Biochemist: The target is RNA 2',3'-cyclic phosphodiesterase from a Candidatus Aminicenantes bacterium.

Target sequence: MRTFVAIDLNPEIKASLSSLVRSLRQTKAEVKWVGEPSFHLTLKFLGEIAAKDLEPIVSAMEAEARKSAPFYLECRSTGYFPEKGSPRVIWAGVVPSPELMDLKRRLEIAFEKLGFPREARDFHPHLTLGRVKSSRHLETVLRLLKQYEDKSFGQMEVKALTLFESILRPEGAEYRVIKEVKLG

Starting nanobody, numbered sequentially: QVQLQESGGGLVQAGGSLRLSCATSTHLSDDWSVAWFRQAPGKEREFVAVLIFSNGNTDYANSVKNRFTISRDNAKNTVYLQMNSLKPEDTAVYYCAASYGEYGYQNLGLIDNWGQGTQVTVSS

Here is the predicted structure of the unmutated complex.
């Protein structure tokens, strides 16, 4: 099964992001937009795992989660990747608080000990809104994103980490919760 | 727009080998990953292998580990899947897929760059 560790978002932030996505859909750009249930902040992609690997993974999540007190997360701003060249991912930002960045770093180290390679690129916390399929009408999307450059989509208290399964369906990816682990 | 073209499928006897190719329409920077998926008749599309360009890391489905190898020829804009010790259960349409990821994470469950597929048939 394909798995990743993420922070699931509260309903208020998901509703705010869905409102933005509805506006962006009106551009008729060829983008595969994320649906409201799928909004999350990915912390670590684990890839393909066997069922026997779940216990060590959950134990590592529990151990690192206990070291973090609950903290606040703010969703703010918009952008796209790459910043130079043809955009491929449309996103809403997450403020990189010291607590979030420390939790991310500790998870990378813990999962490396389990055989999951560390990510070499800098962590840029974000919420994927859509993946670009072509450049048709894309400039209109980018123009609308600028109107949200300094907008807040809300705040939440982070109290848990979630281990998700990613299931490829003909209509897109489906995410299933495997385990939720409380912060300490 | 990135287009993907698979080739190299065919009929092979059990225990044999095939090499699949995934040609991309343009050069893909190190911010990309390319993966192989497969779909047997009446089954859902399943993950096979991935190559993460930024660090060269690979990952494989447990059913193909140690039999399949994913690799890249950057000069030819091509990713390969070397399939050895093939079994009848490897019979499927094989798809290549590309996912862009910057700043350290990729969710291949949101892949929207797919090839058309190439049939692999392994006879017993």

Structural biologist: Nothing here is measured; every structure and every effect on binding is a model's prediction.

Biochemist: Binder D59, in CDR2, hydrogen-bonds to the backbone of target E48. Is D59→G predicted to bind better?

Structural biologist: No, far worse, and the mutant has no reliable pose. Glycine has no side chain to make that bond, so the edit probably removes an anchor.

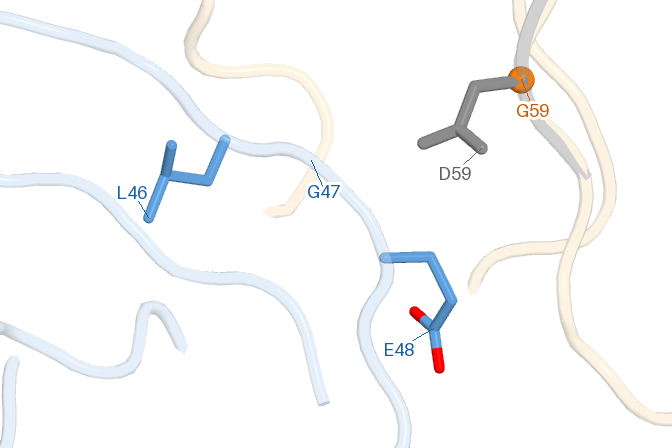
D59→G, overlaid on the earlier pose near target L46, G47 and E48, with the old side chain gray, the new orange and target residues blue. Each close-up shows one of several predicted models, with close polar atoms joined by dashes; the text goes by what most predictions agree on, which may be fewer bonds.

Biochemist: Take D59→I/Y103→I/N107→G/G109→R. Besides D59's bond, CDR3's Y103 rests on target F81 and H124, N107 hydrogen-bonds to target Y175, and G109 grazes target S166, L168 and A173. Is this expected to outperform the starting design?

Structural biologist: No, it falls far short and cannot be placed confidently. Two hydrogen-bonding side chains disappear and arginine adds bulk, but the blame cannot be divided.

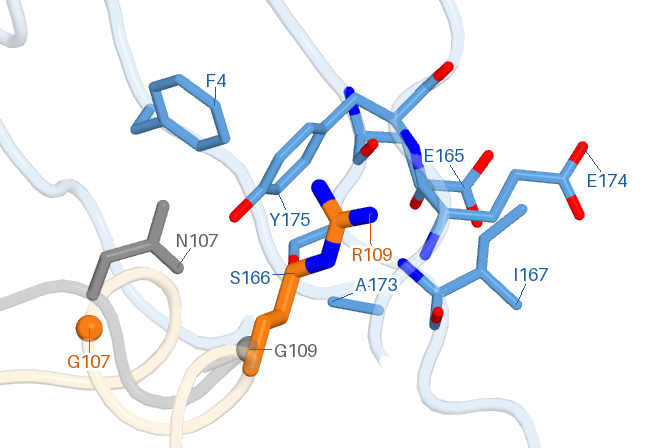
G109→R and N107→G, overlaid on the earlier pose near target S166, A173 and Y175.

Biochemist: What is the expected outcome of D59→H, at the same contact with target E48?

Structural biologist: Probably much diminished binding, again without a dependable pose. Histidine can form hydrogen bonds, but apparently cannot stand in for a small, negative carboxylate.

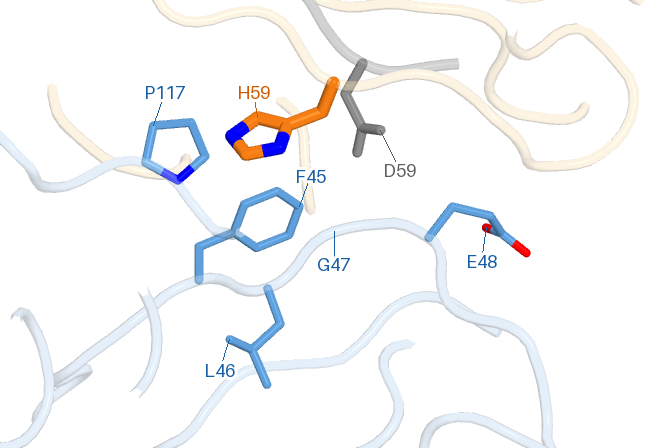
D59→H near target G47, E48 and P117.

Biochemist: In CDR3, Y103 lies on target F81 and H124, G104 brushes target E119 and R121, Q106 brushes target F45, and L108 packs against target R2. Does Y103→E/G104→D/Q106→Y/L108→R raise, lower or preserve predicted binding?

Structural biologist: It lowers it sharply, and no convincing complex emerges. Arginine beside target R2 or aspartate beside target E119 could be repelled, though neither is tested alone.

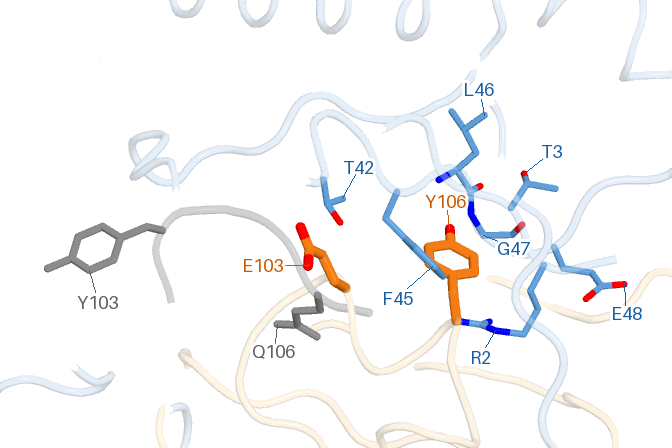
Y103→E and Q106→Y, overlaid on the earlier pose near target R2, T42 and F45.

Biochemist: Binder Q106 only skims target F45. Does the model favor Q106→F?

Structural biologist: Yes, predicted binding is better, and this becomes the current lead. F106 itself only skims target R2. Binder D59 and L108 gain packing against target E48 and S166 respectively, while binder Q1 leaves target S134. The ring may help seat the loop, but its own contacts explain little.

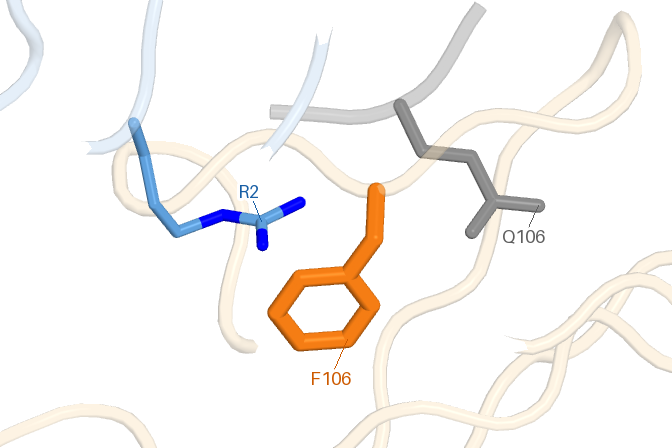
Q106→F near target R2, with the old binder overlaid on the new pose.

Biochemist: Binder G104 lightly touches target E119. Is G104→A predicted to beat the current lead?

Structural biologist: Yes, and it is carried forward. A104 makes no lasting target contact, yet the pose shifts. Binder S54, N55 and Y103 pick up target R121, R118 and F45 respectively, while salt bridges to target R169 and R2 are lost. Alanine restricts the backbone more than glycine, so it may favor a useful CDR3 shape.

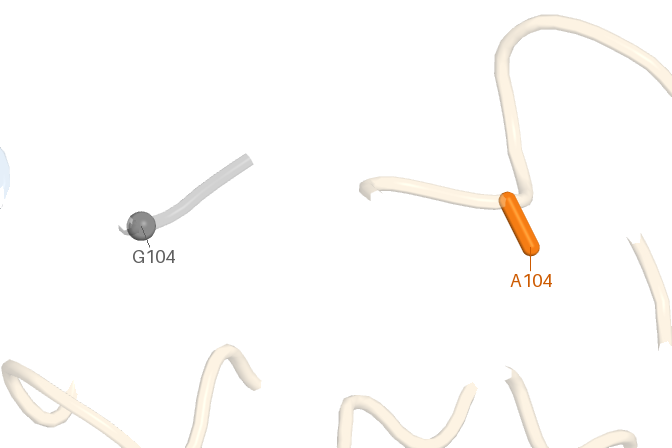
G104→A, with the old binder overlaid on the new pose and no target residue close enough to draw.

Biochemist: CDR3's G101 grazes target R121. What should we expect from G101→D?

Structural biologist: Probably diminished binding. D101 makes a backbone hydrogen bond to target R121, but its charge finds no salt bridge. The pose moves, gaining salt bridges elsewhere but giving up the new contacts of binder S54, N55 and Y103. In this setting, the trade seems unfavorable.

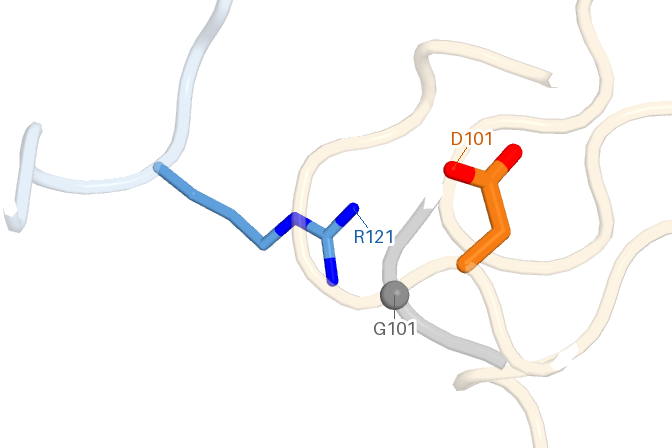
G101→D beside target R121.

Biochemist: Binder Y103 now packs on target F45 and hydrogen-bonds to target E119. Which way does Y103→E move predicted binding?

Structural biologist: It roughly preserves it, so the current lead stands. E103 still lies against target F45, hydrogen-bonds to target T128 and forms a salt bridge with target R131. Losses elsewhere, including binder Y105's hold on target R2, may cancel the gains.

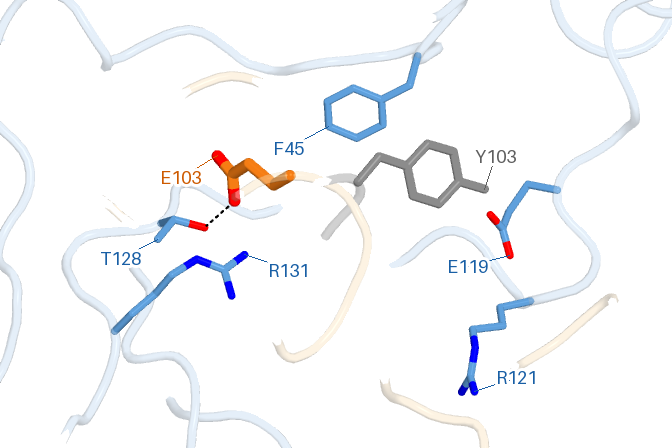
Y103→E among target F45, E119, T128 and R131.

Biochemist: D31, in CDR1, makes only glancing contact with target R121. Is D31→V predicted to bind better?

Structural biologist: No, far worse, with no trustworthy pose. So light a contact hardly explains that. The aspartate pairs with target R121 in several other poses, so its charge may matter, or valine may distort CDR1.

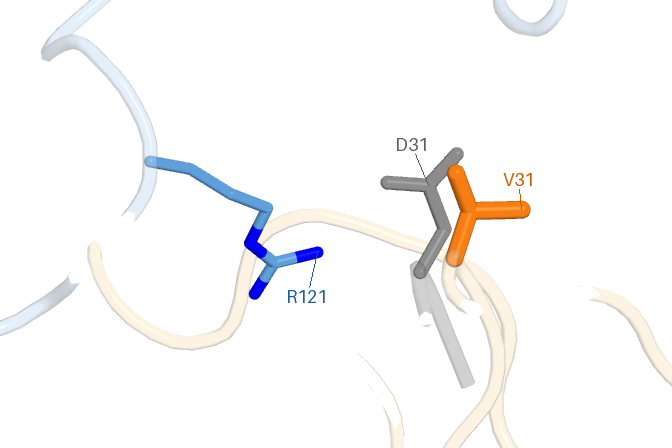
D31→V beside target R121.

Biochemist: Consider E102→N/Y105→F/L108→W/I111→Y in CDR3. E102 hydrogen-bonds to target T128, Y105 contacts target R2 and G47, L108 packs on target L168 and P170, and I111's backbone bonds to target K133. Should this outperform the current lead?

Structural biologist: No, it is predicted to underperform badly, and its placement is uncertain. Two larger aromatics may crowd the interface and a negative charge is lost, but no single cause is isolated.

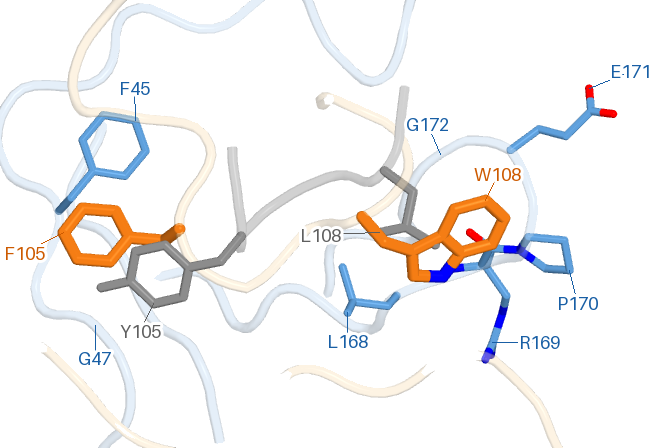
L108→W and Y105→F, overlaid on the earlier pose near target G47, L168 and P170.

Biochemist: CDR3's D112 forms a salt bridge with target R131. What is the expected outcome of D112→Y?

Structural biologist: Probably much weaker binding; the model finds no firm pose. Tyrosine cannot supply the charge, which likely matters beside target R88, R131 and K133.

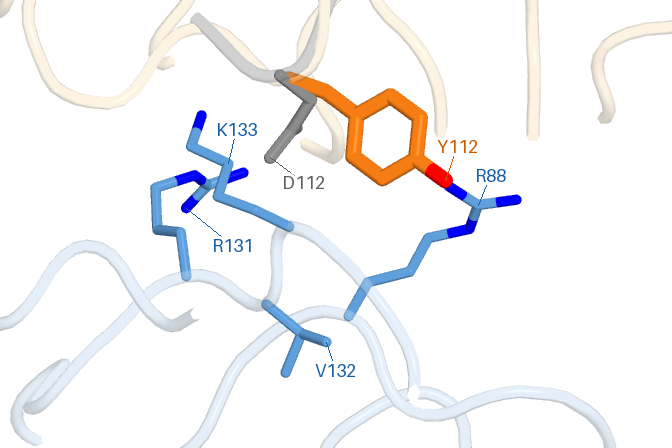
D112→Y, overlaid on the earlier pose near target R88, R131 and K133.

Biochemist: Take Y103→D/F106→Y/N107→D/L108→R. Binder Y103 contacts target F45 and E119, and F106 now nestles among target R2, T3, F4, F45 and G47. Binder N107 bonds to target Y175, and L108 to the target G172 backbone, beside L168 and P170. Does predicted binding rise, fall or hold?

Structural biologist: It falls steeply. D103 pairs with target R131, and Y106 adds hydrogen bonds to the target backbone. However, D107 loses target Y175, and R108 keeps only target L168. Those losses may outweigh the new polar contacts, though the edits cannot be separated.

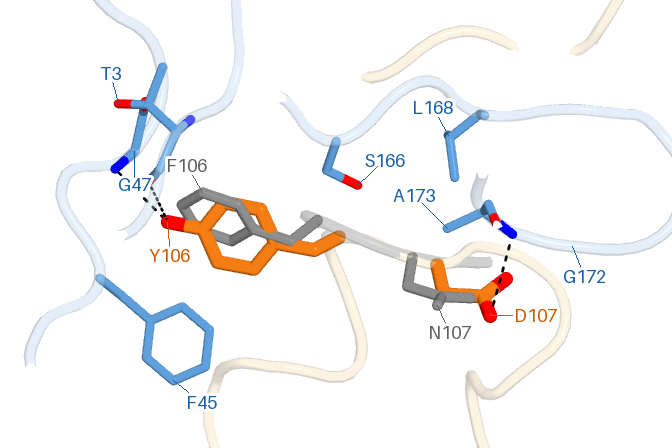
F106→Y and N107→D near target T3, F45, G47 and A173.

Biochemist: Binder L108 has those contacts with target L168, P170 and G172. Is L108→Y alone predicted to bind better?

Structural biologist: No, far worse. Y108 lies against target R2, I167 and L168, losing P170 and the backbone bond to G172, while binder Y105 lets go of target R2. Leucine's smaller, nonpolar shape probably fits better.

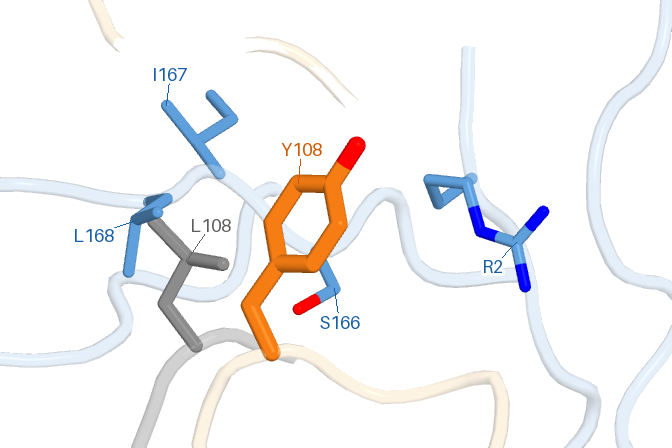
L108→Y near target R2, I167 and L168, with the old binder overlaid on the new pose.

Biochemist: Consider W32→Y/Y103→E/Y105→F/N107→T. CDR1's W32 packs on target R88. In CDR3, Y103 contacts target F45 and E119, Y105 target R2 and G47, and N107 target G172, A173 and Y175. Is this expected to outperform the current lead?

Structural biologist: Yes, and all four edits are kept. In a shifted pose, Y32 just brushes target R88, E103 contacts target F45 and T128, and F105 retains the backbone bond to target R2. T107 packs on target F4 and F45, with a backbone bond to target Y175, and binder D59 regains its salt bridge with target R2. Y103→E alone changes little, so the other edits or the combination probably account for the gain.

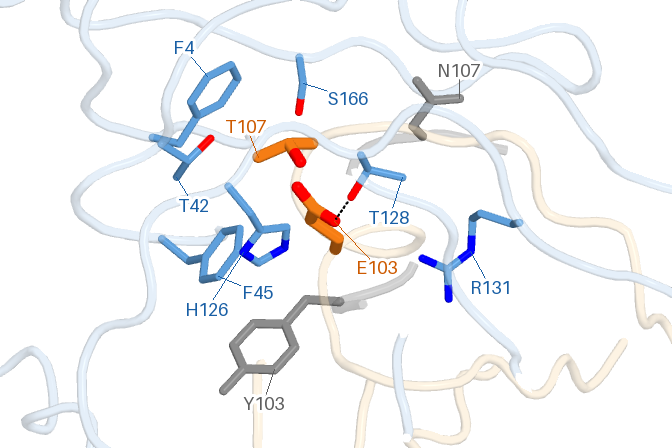
N107→T and Y103→E near target F4, F45 and T128, with the old binder overlaid on the new pose.

Biochemist: Binder G101 now has no stable target contact. What should we expect from G101→D in this background?

Structural biologist: Probably improved binding, making this the current lead. D101 forms a salt bridge with target R131, as does binder E103, and binder Y32 hydrogen-bonds to target R88. The edit that hurt earlier now helps, plausibly because the altered pose gives its charge a partner.

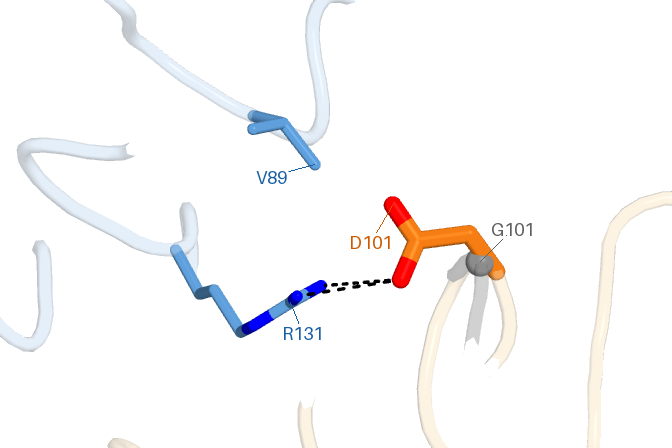
G101→D near target V89 and R131.

Biochemist: In CDR3, Y100 packs on target F81, P82, R88 and V89, and E103 contacts target F45, T128 and R131. Binder F105 bonds to target R2, and L108 lies against target R2 and S166 through L168. Does Y100→E/E103→D/F105→V/L108→Y raise, lower or preserve predicted binding?

Structural biologist: It lowers it greatly. E100 trades its packing for a salt bridge with target R88, and the other three barely reach the target. One ion pair probably cannot replace so much close contact, though each edit's share is unknown.

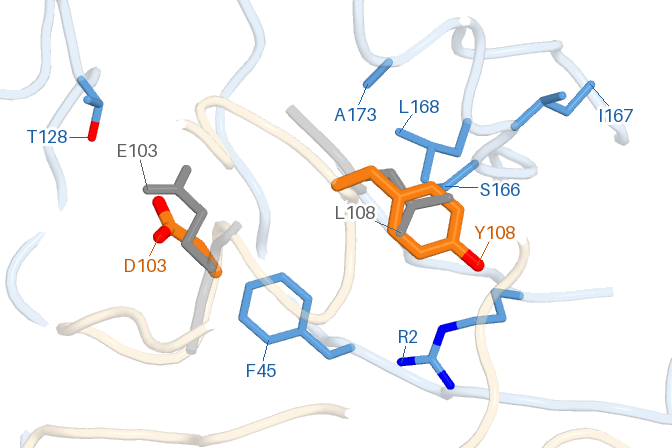
L108→Y and E103→D near target R2, F45, T128 and L168.

Biochemist: Binder D59 pairs with target R2 and bonds to the target E48 backbone. Is D59→E predicted to bind better?

Structural biologist: No, worse. E59 keeps both interactions and adds packing on target G47, so the contacts do not explain the decline. Perhaps the longer side chain holds them with more strain.

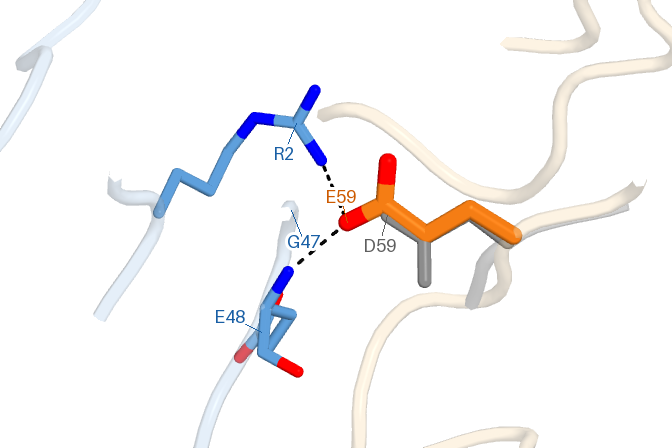
D59→E beside target R2, G47 and E48.

Biochemist: Is D59→S, at those same contacts with target R2 and E48, expected to outperform the current lead?

Structural biologist: No, it underperforms by a wide margin. S59 merely grazes target G47 and E48, losing both interactions, and binder E103 loses its salt bridge with target R131. Serine is presumably too short and lacks the needed charge.

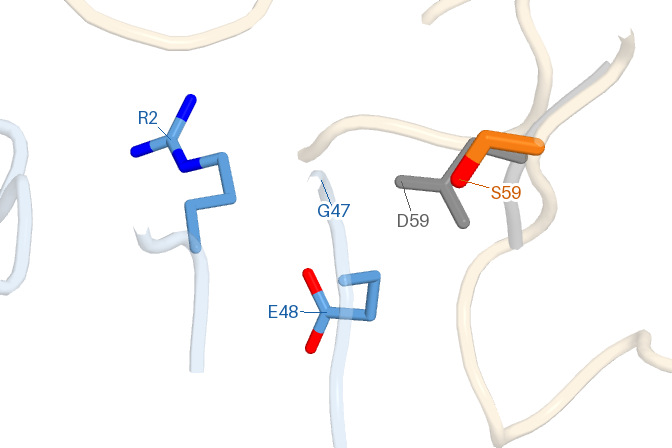
D59→S beside target R2, G47 and E48.

Biochemist: Which design is best overall, and what does this target want?

Structural biologist: The best carries W32→Y/G101→D/Y103→E/G104→A/Y105→F/Q106→F/N107→T. It has a confidently modelled interface and is predicted to bind far better than the start.

Final sequence: QVQLQESGGGLVQAGGSLRLSCATSTHLSDDYSVAWFRQAPGKEREFVAVLIFSNGNTDYANSVKNRFTISRDNAKNTVYLQMNSLKPEDTAVYYCAASYDEEAFFTLGLIDNWGQGTQVTVSS

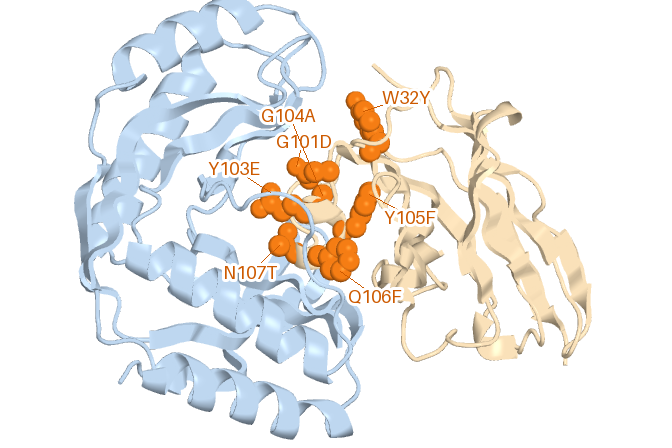
The whole final complex, with the target pale blue, the binder pale orange and the changed side chains as orange spheres.

Structural biologist: The predictions favor acidic side chains placed to meet the target's arginines. Binder D59 holds target R2 and the E48 backbone, and even glutamate is inferior there. Binder D101 and E103 converge on target R131, while E102 reaches target R121, but added charge seems to pay only in a suitable pose.

They also favor close CDR3 packing: aromatic Y100 on target F81 and P82, F106 and the compact T107 around target F45, and nonpolar L108 against target L168. Alanine is preferred to glycine at binder position 104, apparently for loop shape.

They argue against replacing D59, putting hydrophobic residues in place of D31 or D112, enlarging L108, or trading broad packing for a lone salt bridge.